# Designing a nanobody against a greasy helical patch with polar edges

This handout concerns a DUF222 domain-containing protein from Pseudonocardia, possibly only one domain of it. The site poses a mixed chemical problem. Leucines, a valine and alanines offer a nonpolar surface, but Gln79 and Asp75 sit among them, and some backbone groups remain open to hydrogen bonding. A binder has to cover the grease without leaving the polar groups unsatisfied.

Target sequence: MSPSTNQPLLTPRHLAMLRAVAAGRGEALCGCEPDLLIDGRFCDHLATHELFHAGLIITAEPGPIGRRVAADITDIGRQALTVA

The binder is a nanobody, numbered sequentially along its chain rather than by an antibody scheme.

Starting binder sequence: QVQLVESGGGSVQAGGSLRLSCAASGVIFVIEYQGWFRQAPGKQREFVAAITLKGGSTYYADSVKGRFTITRDNAKNTMYLQMDSLKPEDTAVYYCNAITKLPDPSLSLYWGQGTQVTVSS

Modelled complex:
């Protein structure tokens, strides 16, 4: 999925995921396309990919495939919440 | 519908400078934020810099602080990225993006097609 061919709409689902990550409730499962867990539960894969690809969330540190690390909101992600 | 067009990419020797532009067009009354991201071969797209239209605040990735400067010309609806002291590690496709506010709680995210920057040692 290339960002150059898609212009994703940030829906209330995306914004709820962002709020949870900003509250420190997010973990990422490291890999080529990281997965996001909120309170230990996997989130929708497409929405997760869109948030990572748009640069609204990041992994707190790099890790090998399969390692859980904290997920952090970026400054751009924080500003999206302010606009919302 | 907002369209973003990047320009100013090219090849330069290490230590050199480039200035990227991102021109926005379309019917737009709610562009709140614009930014630059980059993607090197084999790597994920990474944040470079952003500017808010409210207050003109700027944000930079640590790897580019002190070397890159983001600015915006509101009259031209154009965002710029001045890149100084370029390193081979800065080689990537650079994308601009914009976030617009919609009447419901949704936001629209727009991306340009990208411009190649190549820094030779």
């Amino acid at each position: 999925m290339s960002p150059s061919t898609n212009q994703p709409l940030l829906t209330p689902r995306h914004l709820a995921m962002l709020r949870a990550v900003a509250a420190g409730r997010g973990e990422a499962l490291c890999g080529c396309e990281p997965d996001l867990l909120i309170d230990g539960r996997f989130c929708d894969h497409l929405a997760t990919h869109e948030l990572f690809h748009a640069g609204l969330i990041i992994t707190a540190e790099p890790g090998p495939i399969g390692r859980r690390v904290a997920a952090d909101i970026t400054d751009i992600g924080r500003q999206a919440l302010t606009v919302a | 519908q907002v369209q973003l067009v990047e320009s100013g990419g090219g090849s330069v020797q290490a230590g050199g400078s480039l200035r990227l532009s991102c021109a926005a067009s379309g019917v737009i009354f709610v562009i709140e934020y614009q930014g630059w991201f980059r993607q090197a071969p084999g790597k994920q797209r990474e944040f470079v810099a952003a500017i808010t239209l409210k207050g003109g605040s700027t944000y930079y990735a640590d790897s580019v602080k002190g070397r890159f400067t983001i600015t915006r010309d509101n009259a031209k609806n154009t965002m710029y990225l001045q890149m100084d002291s370029l390193k081979p590690e800065d080689t990537a496709v650079y994308y601009c993006n914009a976030i617009t506010k919609l009447p419901d709680p949704s936001l629209s995210l727009y991306w340009g097609q990208g411009t190649q920057v190549t820094v030779s040692s």

Nothing here was measured: the structures are modelled, and each verdict on binding comes from a score computed on the predicted interface. Each round changes the best design so far, which at first is the starting binder.

## Y110D

Problem: Tyr110 lies late in CDR3, the binder's longest variable loop. The starting binder has no reliable modelled placement, so the tyrosine's contacts are unknown. In a hypothetical where this binder acquires Y110D, which direction would binding move?

Solution: Downward, most likely, by a plain margin in the prediction. The variant has no trustworthy placement either, so contacts cannot explain the result. The change does swap a large aromatic ring for a small negative charge, which may suit a largely nonpolar site poorly. Tyr110 stays.

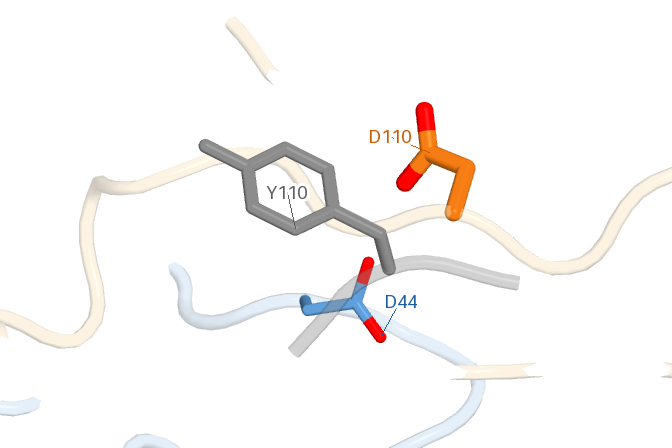
Close-up of Y110D, with the old side chain gray, the new one orange and the target's Asp44 blue. Each close-up shows one of several predicted models, with close polar atoms joined by dashes; the text goes by what most predictions agree on, which may be fewer bonds.

## Y33I

Problem: Tyr33 sits in CDR1, and its contacts are equally unknown. The change replaces a polar-tipped aromatic ring with a compact aliphatic side chain. Characterise the binding outcome of Y33I.

Solution: Improved binding, by a large predicted margin. Ile33 now rests against the target's Gln79 and Val83 in a confident model. A likely reason is that a purely nonpolar side chain suits Val83. Y33I is carried forward.

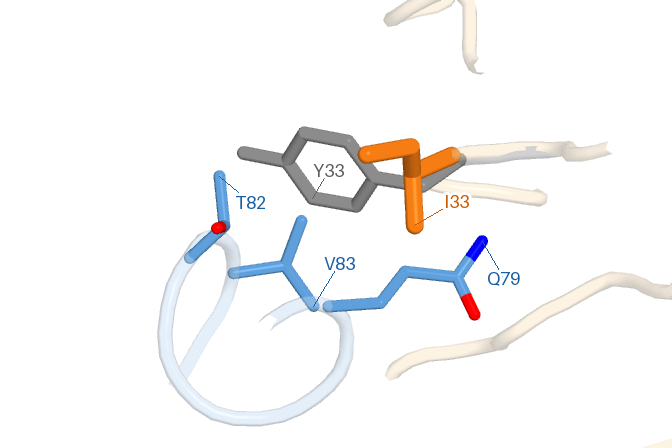
Close-up of Y33I beside the target's Gln79, Thr82 and Val83.

## L107F

Problem: In the best design so far, Leu107 of CDR3 shares a backbone-to-backbone hydrogen bond with the target's Leu10. Its side chain covers Leu10, Leu15, Ala80, Val83 and Ala84. Would L107F be a step backward for this binder?

Solution: Yes, predicted binding worsens, and by a lot. The model loses its confident placement, so no new contacts can be read. Phenylalanine is also nonpolar, so the likelier trouble is its bulk. Leu107 is kept.

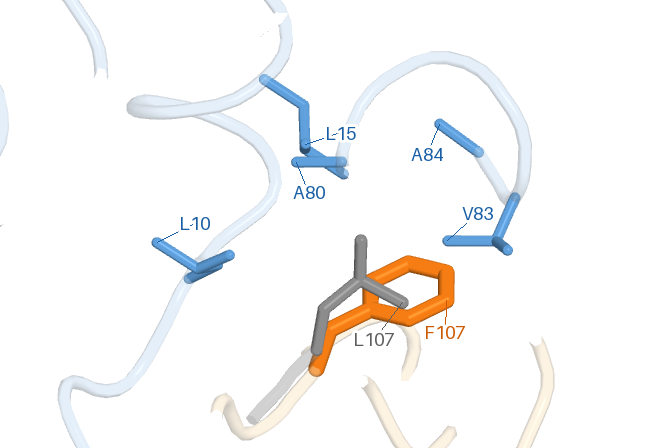
Close-up of L107F with the target's Leu10, Leu15, Ala80, Val83 and Ala84.

## E32I/P105Y

Problem: Glu32 in CDR1 lies against the target's Val83, while Pro105 in CDR3 makes only slight contact with Leu15. If we make E32I/P105Y, do we lose affinity?

Solution: Yes, affinity falls far in the prediction. Ile32 still lies against Val83 and Tyr105 still grazes Leu15, but the binder's Leu107 loses its packing on Val83 and Ala84. That loss may explain the drop, though the pair cannot show which change causes it. Neither is kept.

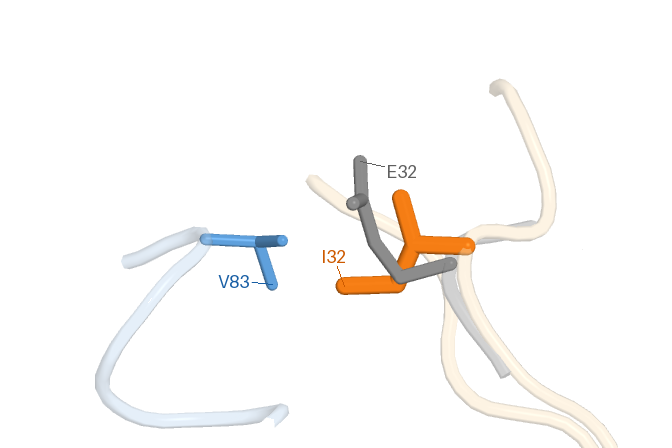
Close-up of E32I beside the target's Val83.

## K101E/L107I

Problem: Lys101 in CDR3 uses its side chain to hydrogen-bond the backbone of the target's Val83. Leu107 has the Leu10 hydrogen bond and broad nonpolar packing described above. I was wondering whether you might tell me if the K101E/L107I change makes this binder a weaker binder of the target.

Solution: Yes, a much weaker binder, as modelled. No confident placement survives. Reversing the charge at 101 may well hurt, but Leu107 changes too, so the blame stays shared. The best design so far is unchanged.

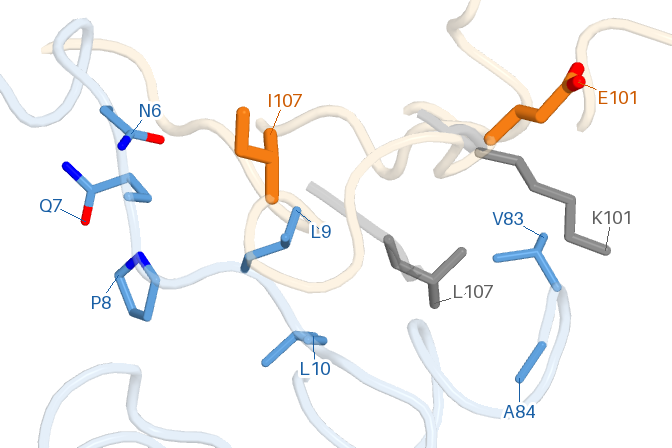
Close-up of L107I and K101E near the target's Leu9, Leu10, Val83 and Ala84.

## I99V/L107F

Problem: Ile99 in CDR3 packs against the target's Gln79, Ala80 and Val83. I99V trims it slightly, while L107F again puts an aromatic ring at 107. In a hypothetical where the best design so far acquires both, which direction would binding move?

Solution: Downward, most likely, and far. The placement is no longer reliable. L107F alone had a similarly large predicted cost, so it could account for the result, leaving the effect of I99V unknown. Both positions stay as they were.

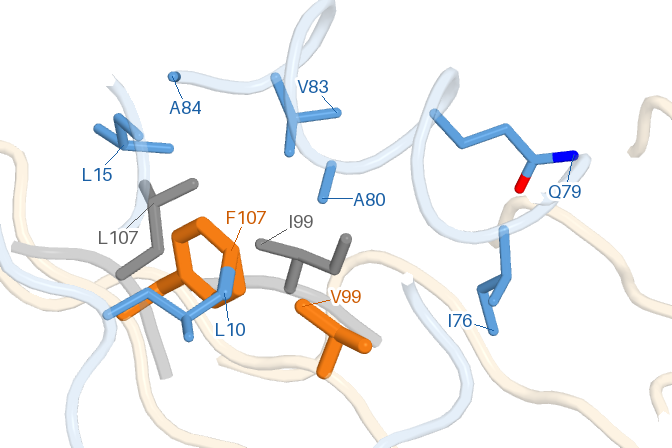
Close-up of L107F and I99V with the target's Leu10, Leu15, Gln79, Ala80 and Val83.

## S106A/L107S

Problem: Ser106 lightly touches the target's Leu9, Leu10, Thr11 and Pro12, next door to the well-packed Leu107. Characterise the binding outcome of S106A/L107S.

Solution: Impaired binding, by a large predicted margin, with no dependable placement left. Serine at 107 is small and polar, so it probably cannot replace leucine's nonpolar cover. Still, the two changes are not separated, and neither is adopted.

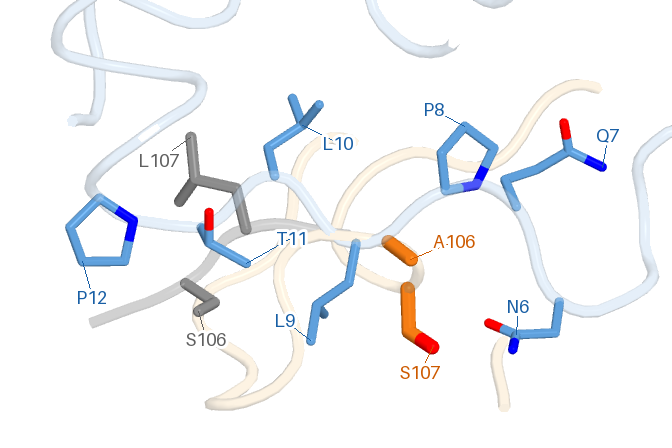
Close-up of L107S and S106A near the target's Leu9, Leu10, Thr11 and Pro12.

## N97H

Problem: Asn97, at the start of CDR3, hydrogen-bonds the target's Gln79. Would N97H be a step backward for this binder?

Solution: Yes, predicted binding worsens greatly. The whole pose shifts: His97 makes only slight contact with the target's Ala54, and the hydrogen bond to Gln79 is gone. The binder's Phe47 also loses its backbone hydrogen bond to Asp75. Histidine's larger ring probably cannot stand in for the compact amide. Asn97 remains.

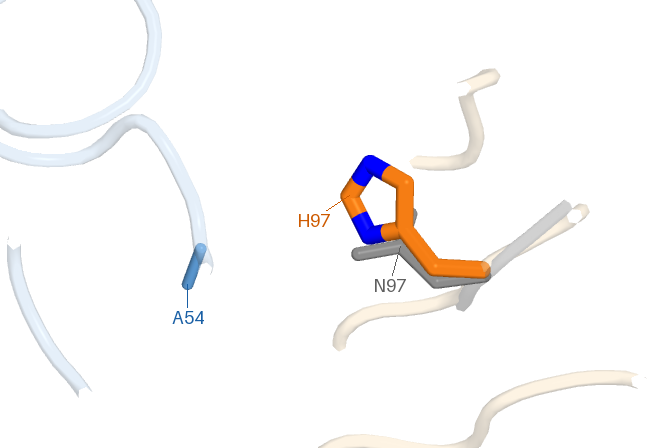
Close-up of N97H beside the target's Ala54.

## S108A

Problem: Ser108 in CDR3 just grazes the target's Leu9. The change removes its hydroxyl group. If we make S108A, do we lose affinity?

Solution: No, affinity is kept, according to the prediction. Ala108 makes a similarly slight contact, now with Pro8. The hydroxyl probably contributes little here. With no gain to bank, the best design so far keeps serine.

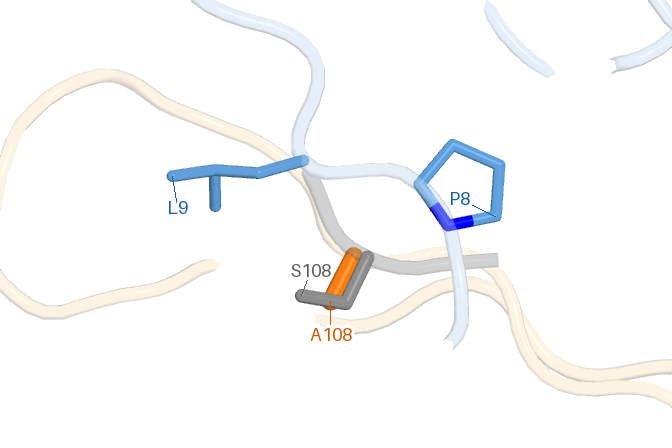
Close-up of S108A with the target's Pro8 and Leu9.

## L107F/L109M

Problem: Leu107 has its hydrogen bond and packing as before, while Leu109 lightly touches the target's Gln7, Leu56 and Ile76. I was wondering whether you might tell me if the L107F/L109M change makes this binder a weaker binder of the target.

Solution: Yes, a far weaker binder is predicted, without a confident placement. Phenylalanine's bulk at 107 may again be enough to explain it, so methionine at 109 cannot be judged. Both leucines stay.

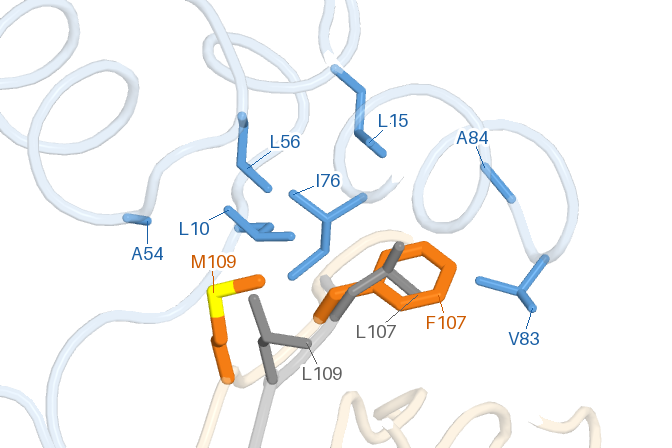
Close-up of L107F and L109M with the target's Leu10, Leu15, Leu56, Ile76 and Val83.

## N97R

Problem: Asn97 still holds its hydrogen bond to the target's Gln79. This change offers a long, positively charged side chain instead. In a hypothetical where the best design so far acquires N97R, which direction would binding move?

Solution: Downward, most likely, and by a large margin. The model finds no reliable placement for Arg97. As with histidine, the side chain is bigger than asparagine, and size is a plausible reason for the loss. Asn97 holds its place.

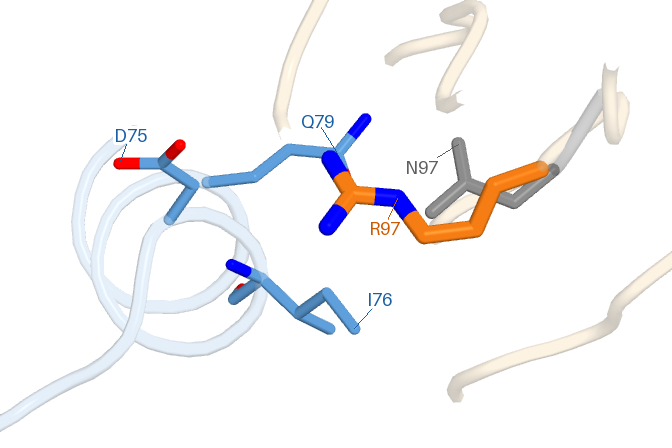
Close-up of N97R near the target's Asp75, Ile76 and Gln79.

## P105D/S106V

Problem: Pro105 grazes the target's Leu15, and Ser106 lightly touches Leu9, Leu10, Thr11 and Pro12. One change adds a negative charge; the other adds a nonpolar side chain. Characterise the binding outcome of P105D/S106V.

Solution: Improved binding, by a plain predicted margin. Asp105 makes slight contacts with Leu10, Pro12 and Leu15, while Val106 packs on Leu9. Matching nonpolar surfaces at 106 may help, but the pair leaves the credit undivided. Both changes join Y33I in the best design so far.

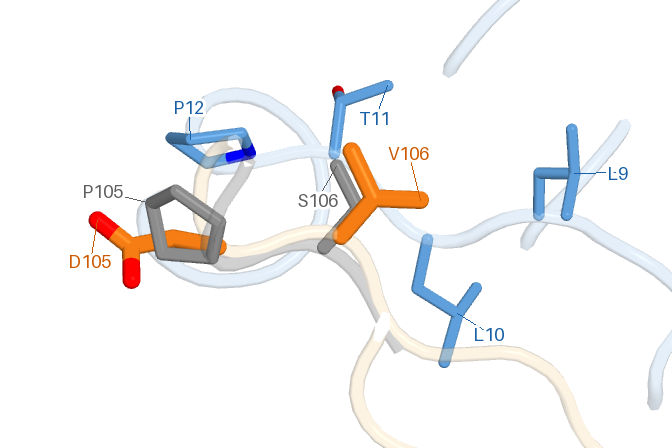
Close-up of S106V and P105D with the target's Leu9, Leu10, Thr11 and Pro12.

## D104H

Problem: Asp104 in CDR3 comes only marginally close to the target's Pro12. Would D104H be a step backward for this binder?

Solution: No, more like standing still in the prediction. His104 keeps the same marginal contact with Pro12. The negative charge at 104 therefore seems to matter little. Asp104 is retained.

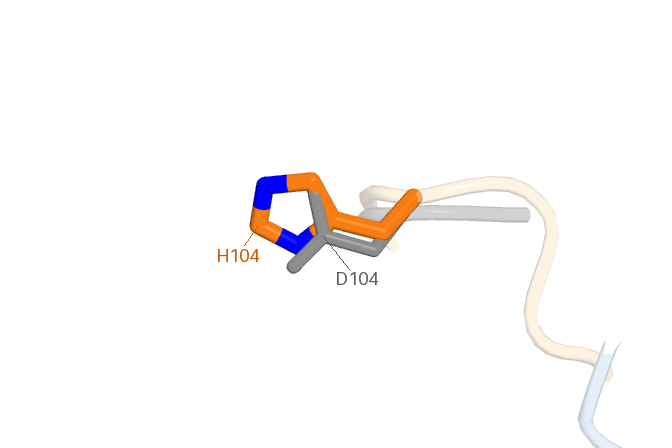
Close-up of D104H, with no target residue close enough to be drawn.

## L109I

Problem: Leu109 now has slight contacts with the target's Gln7, Pro8, Leu56 and Ile76. Isoleucine is equally nonpolar but differently branched. If we make L109I, do we lose affinity?

Solution: No, predicted affinity is kept. Ile109 packs on Leu10 instead, which suggests that one nonpolar contact can make up for the others. Leucine stays in the best design so far.

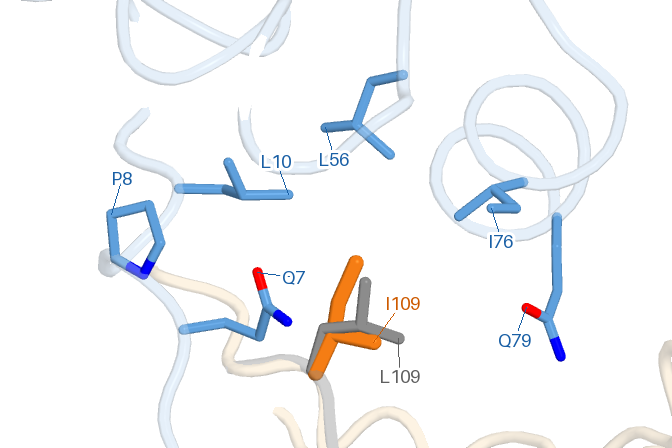
Close-up of L109I with the target's Gln7, Pro8, Leu10, Leu56 and Ile76.

## L109V

Problem: The same Leu109, with the same slight contacts, is now shortened to valine. I was wondering whether you might tell me if the L109V change makes this binder a weaker binder of the target.

Solution: Yes, a much weaker binder, by prediction. Yet Val109 packs on Pro8 and Leu10 and gains a backbone-to-backbone hydrogen bond with Pro8. These contacts do not explain the fall. Valine is smaller than either leucine or isoleucine, which may matter. Leu109 stays.

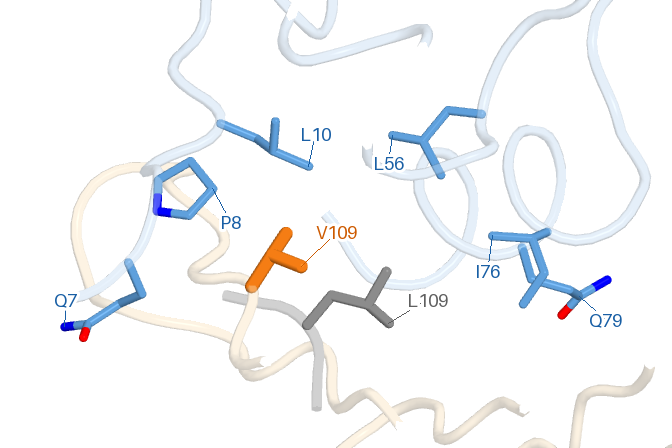
Close-up of L109V with the target's Gln7, Pro8, Leu10, Leu56 and Ile76.

## L107K/Y110S

Problem: Leu107 hydrogen-bonds Leu10 through the backbone and packs on Leu10, Leu15, Ala80 and Ala84. Tyr110 packs on the target's Gln7. In a hypothetical where the best design so far acquires L107K/Y110S, which direction would binding move?

Solution: Downward, most likely, and far. The pose shifts. Lys107 keeps the Leu10 hydrogen bond and its side chain gains one to the backbone of Val83, but the packing on both alanines goes. Lys101 loses its own bond to Val83, and Ser110 only grazes Thr5 and Gln7. Lost nonpolar cover is a likely factor, though the two changes cannot be separated. Neither is kept.

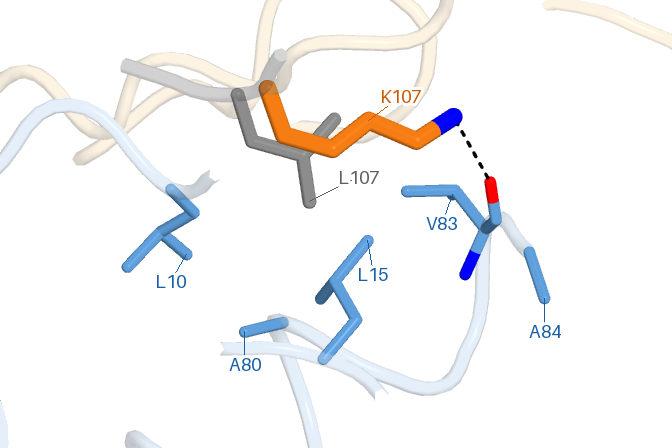
Close-up of L107K with the target's Leu10, Leu15, Ala80, Val83 and Ala84.

## V106L

Problem: Val106 packs on the target's Leu9. Leucine is nonpolar too, but larger. Characterise the binding outcome of V106L.

Solution: Impaired binding, by a plain predicted margin. Leu106 packs on Thr11 instead of Leu9, and neighbouring Leu107 loses its contacts with Ala80 and Ala84. The extra size probably disturbs the local fit. Val106 stays.

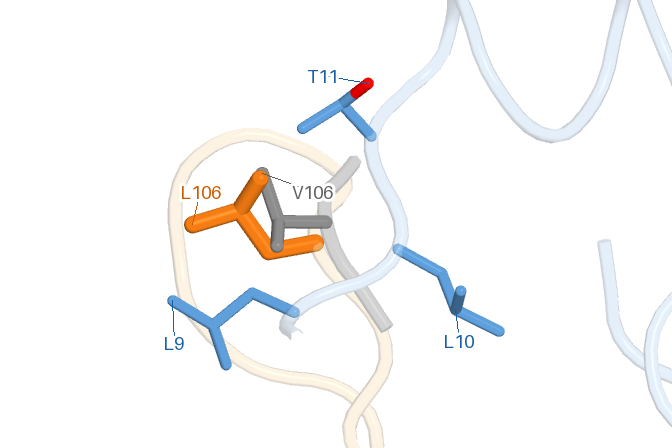
Close-up of V106L with the target's Leu9, Leu10 and Thr11.

## D105T

Problem: Asp105 lightly touches the target's Leu10, Pro12 and Leu15. The change removes its charge. Would D105T be a step backward for this binder?

Solution: Yes, predicted binding plainly worsens. Thr105 keeps all three slight contacts and adds one with Thr11, so the contacts do not account for the loss. The missing negative charge may matter, but no partner for it is evident. Asp105 is retained.

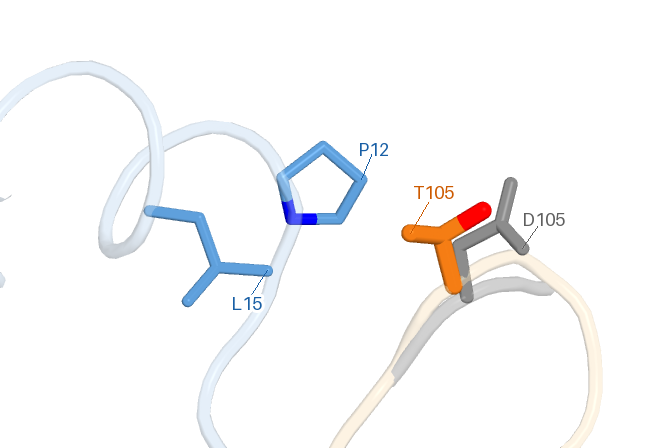
Close-up of D105T with the target's Pro12 and Leu15.

## G35A/Y110D

Problem: Gly35 in CDR1 slightly touches the target's Gln79, and Tyr110 packs on Gln7. If we make G35A/Y110D, do we lose affinity?

Solution: Yes, affinity falls far in the prediction. The pose shifts, Ala35 has no steady target contact, and Asp110 only skims Gln7. The binder's Ile33 loses Val83, and Phe37 loses Asp75 and Ile76. Losing the aromatic ring at 110 may contribute, but the pair hides each share. The best design so far stands.

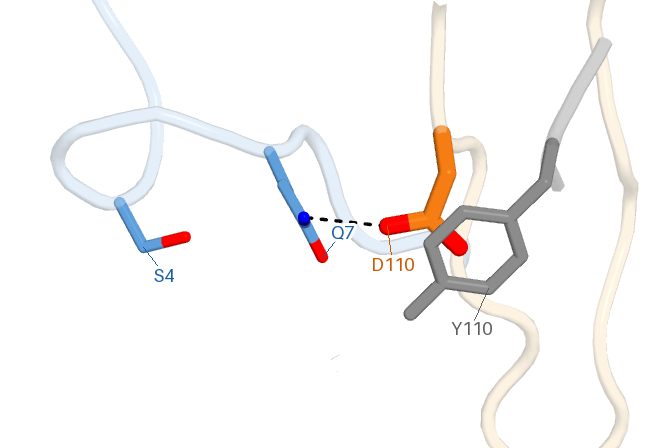
Close-up of Y110D with the target's Ser4 and Gln7.

## The best design overall

The best design carries Y33I/P105D/S106V and is predicted to bind far better than the starting binder, with a confident modelled interface.

Final binder sequence: QVQLVESGGGSVQAGGSLRLSCAASGVIFVIEIQGWFRQAPGKQREFVAAITLKGGSTYYADSVKGRFTITRDNAKNTMYLQMDSLKPEDTAVYYCNAITKLPDDVLSLYWGQGTQVTVSS

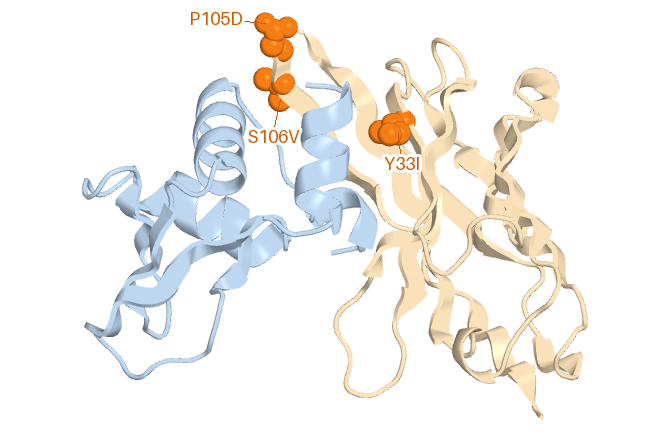
The whole final complex, target pale blue and binder pale orange, with the side chains that differ from the start as orange spheres.

## What this target wants from a binder

The predictions favor a nonpolar core with a few well-placed polar contacts. At 107, keep leucine: phenylalanine alone is costly, and isoleucine, serine and lysine appear only in losing pairs. At 33, isoleucine is favored over tyrosine, beside Gln79, Thr82 and Val83. Ile99 packs nearby, but its trimming was never tested alone.

At 97, keep asparagine for Gln79; histidine and arginine both cost dearly. Lys101 reaches the backbone of Val83, though its own importance is unproven. At 106, valine is favored over leucine, and at 105, aspartate over threonine, for reasons the contacts leave open. How much each contributed to their joint gain is unknown.

At 109, leucine and isoleucine look interchangeable, valine should be avoided, and methionine is unresolved. At 110, keep the aromatic tyrosine: aspartate lowers the prediction alone, and aspartate and serine both sit in losing pairs. Positions 104 and 108 tolerate the one change tried at each. The framework residues Phe37, Phe47 and Trp111 also touch the Asp75 and Ile76 region. They were never changed, so preserving them is a precaution rather than a tested rule.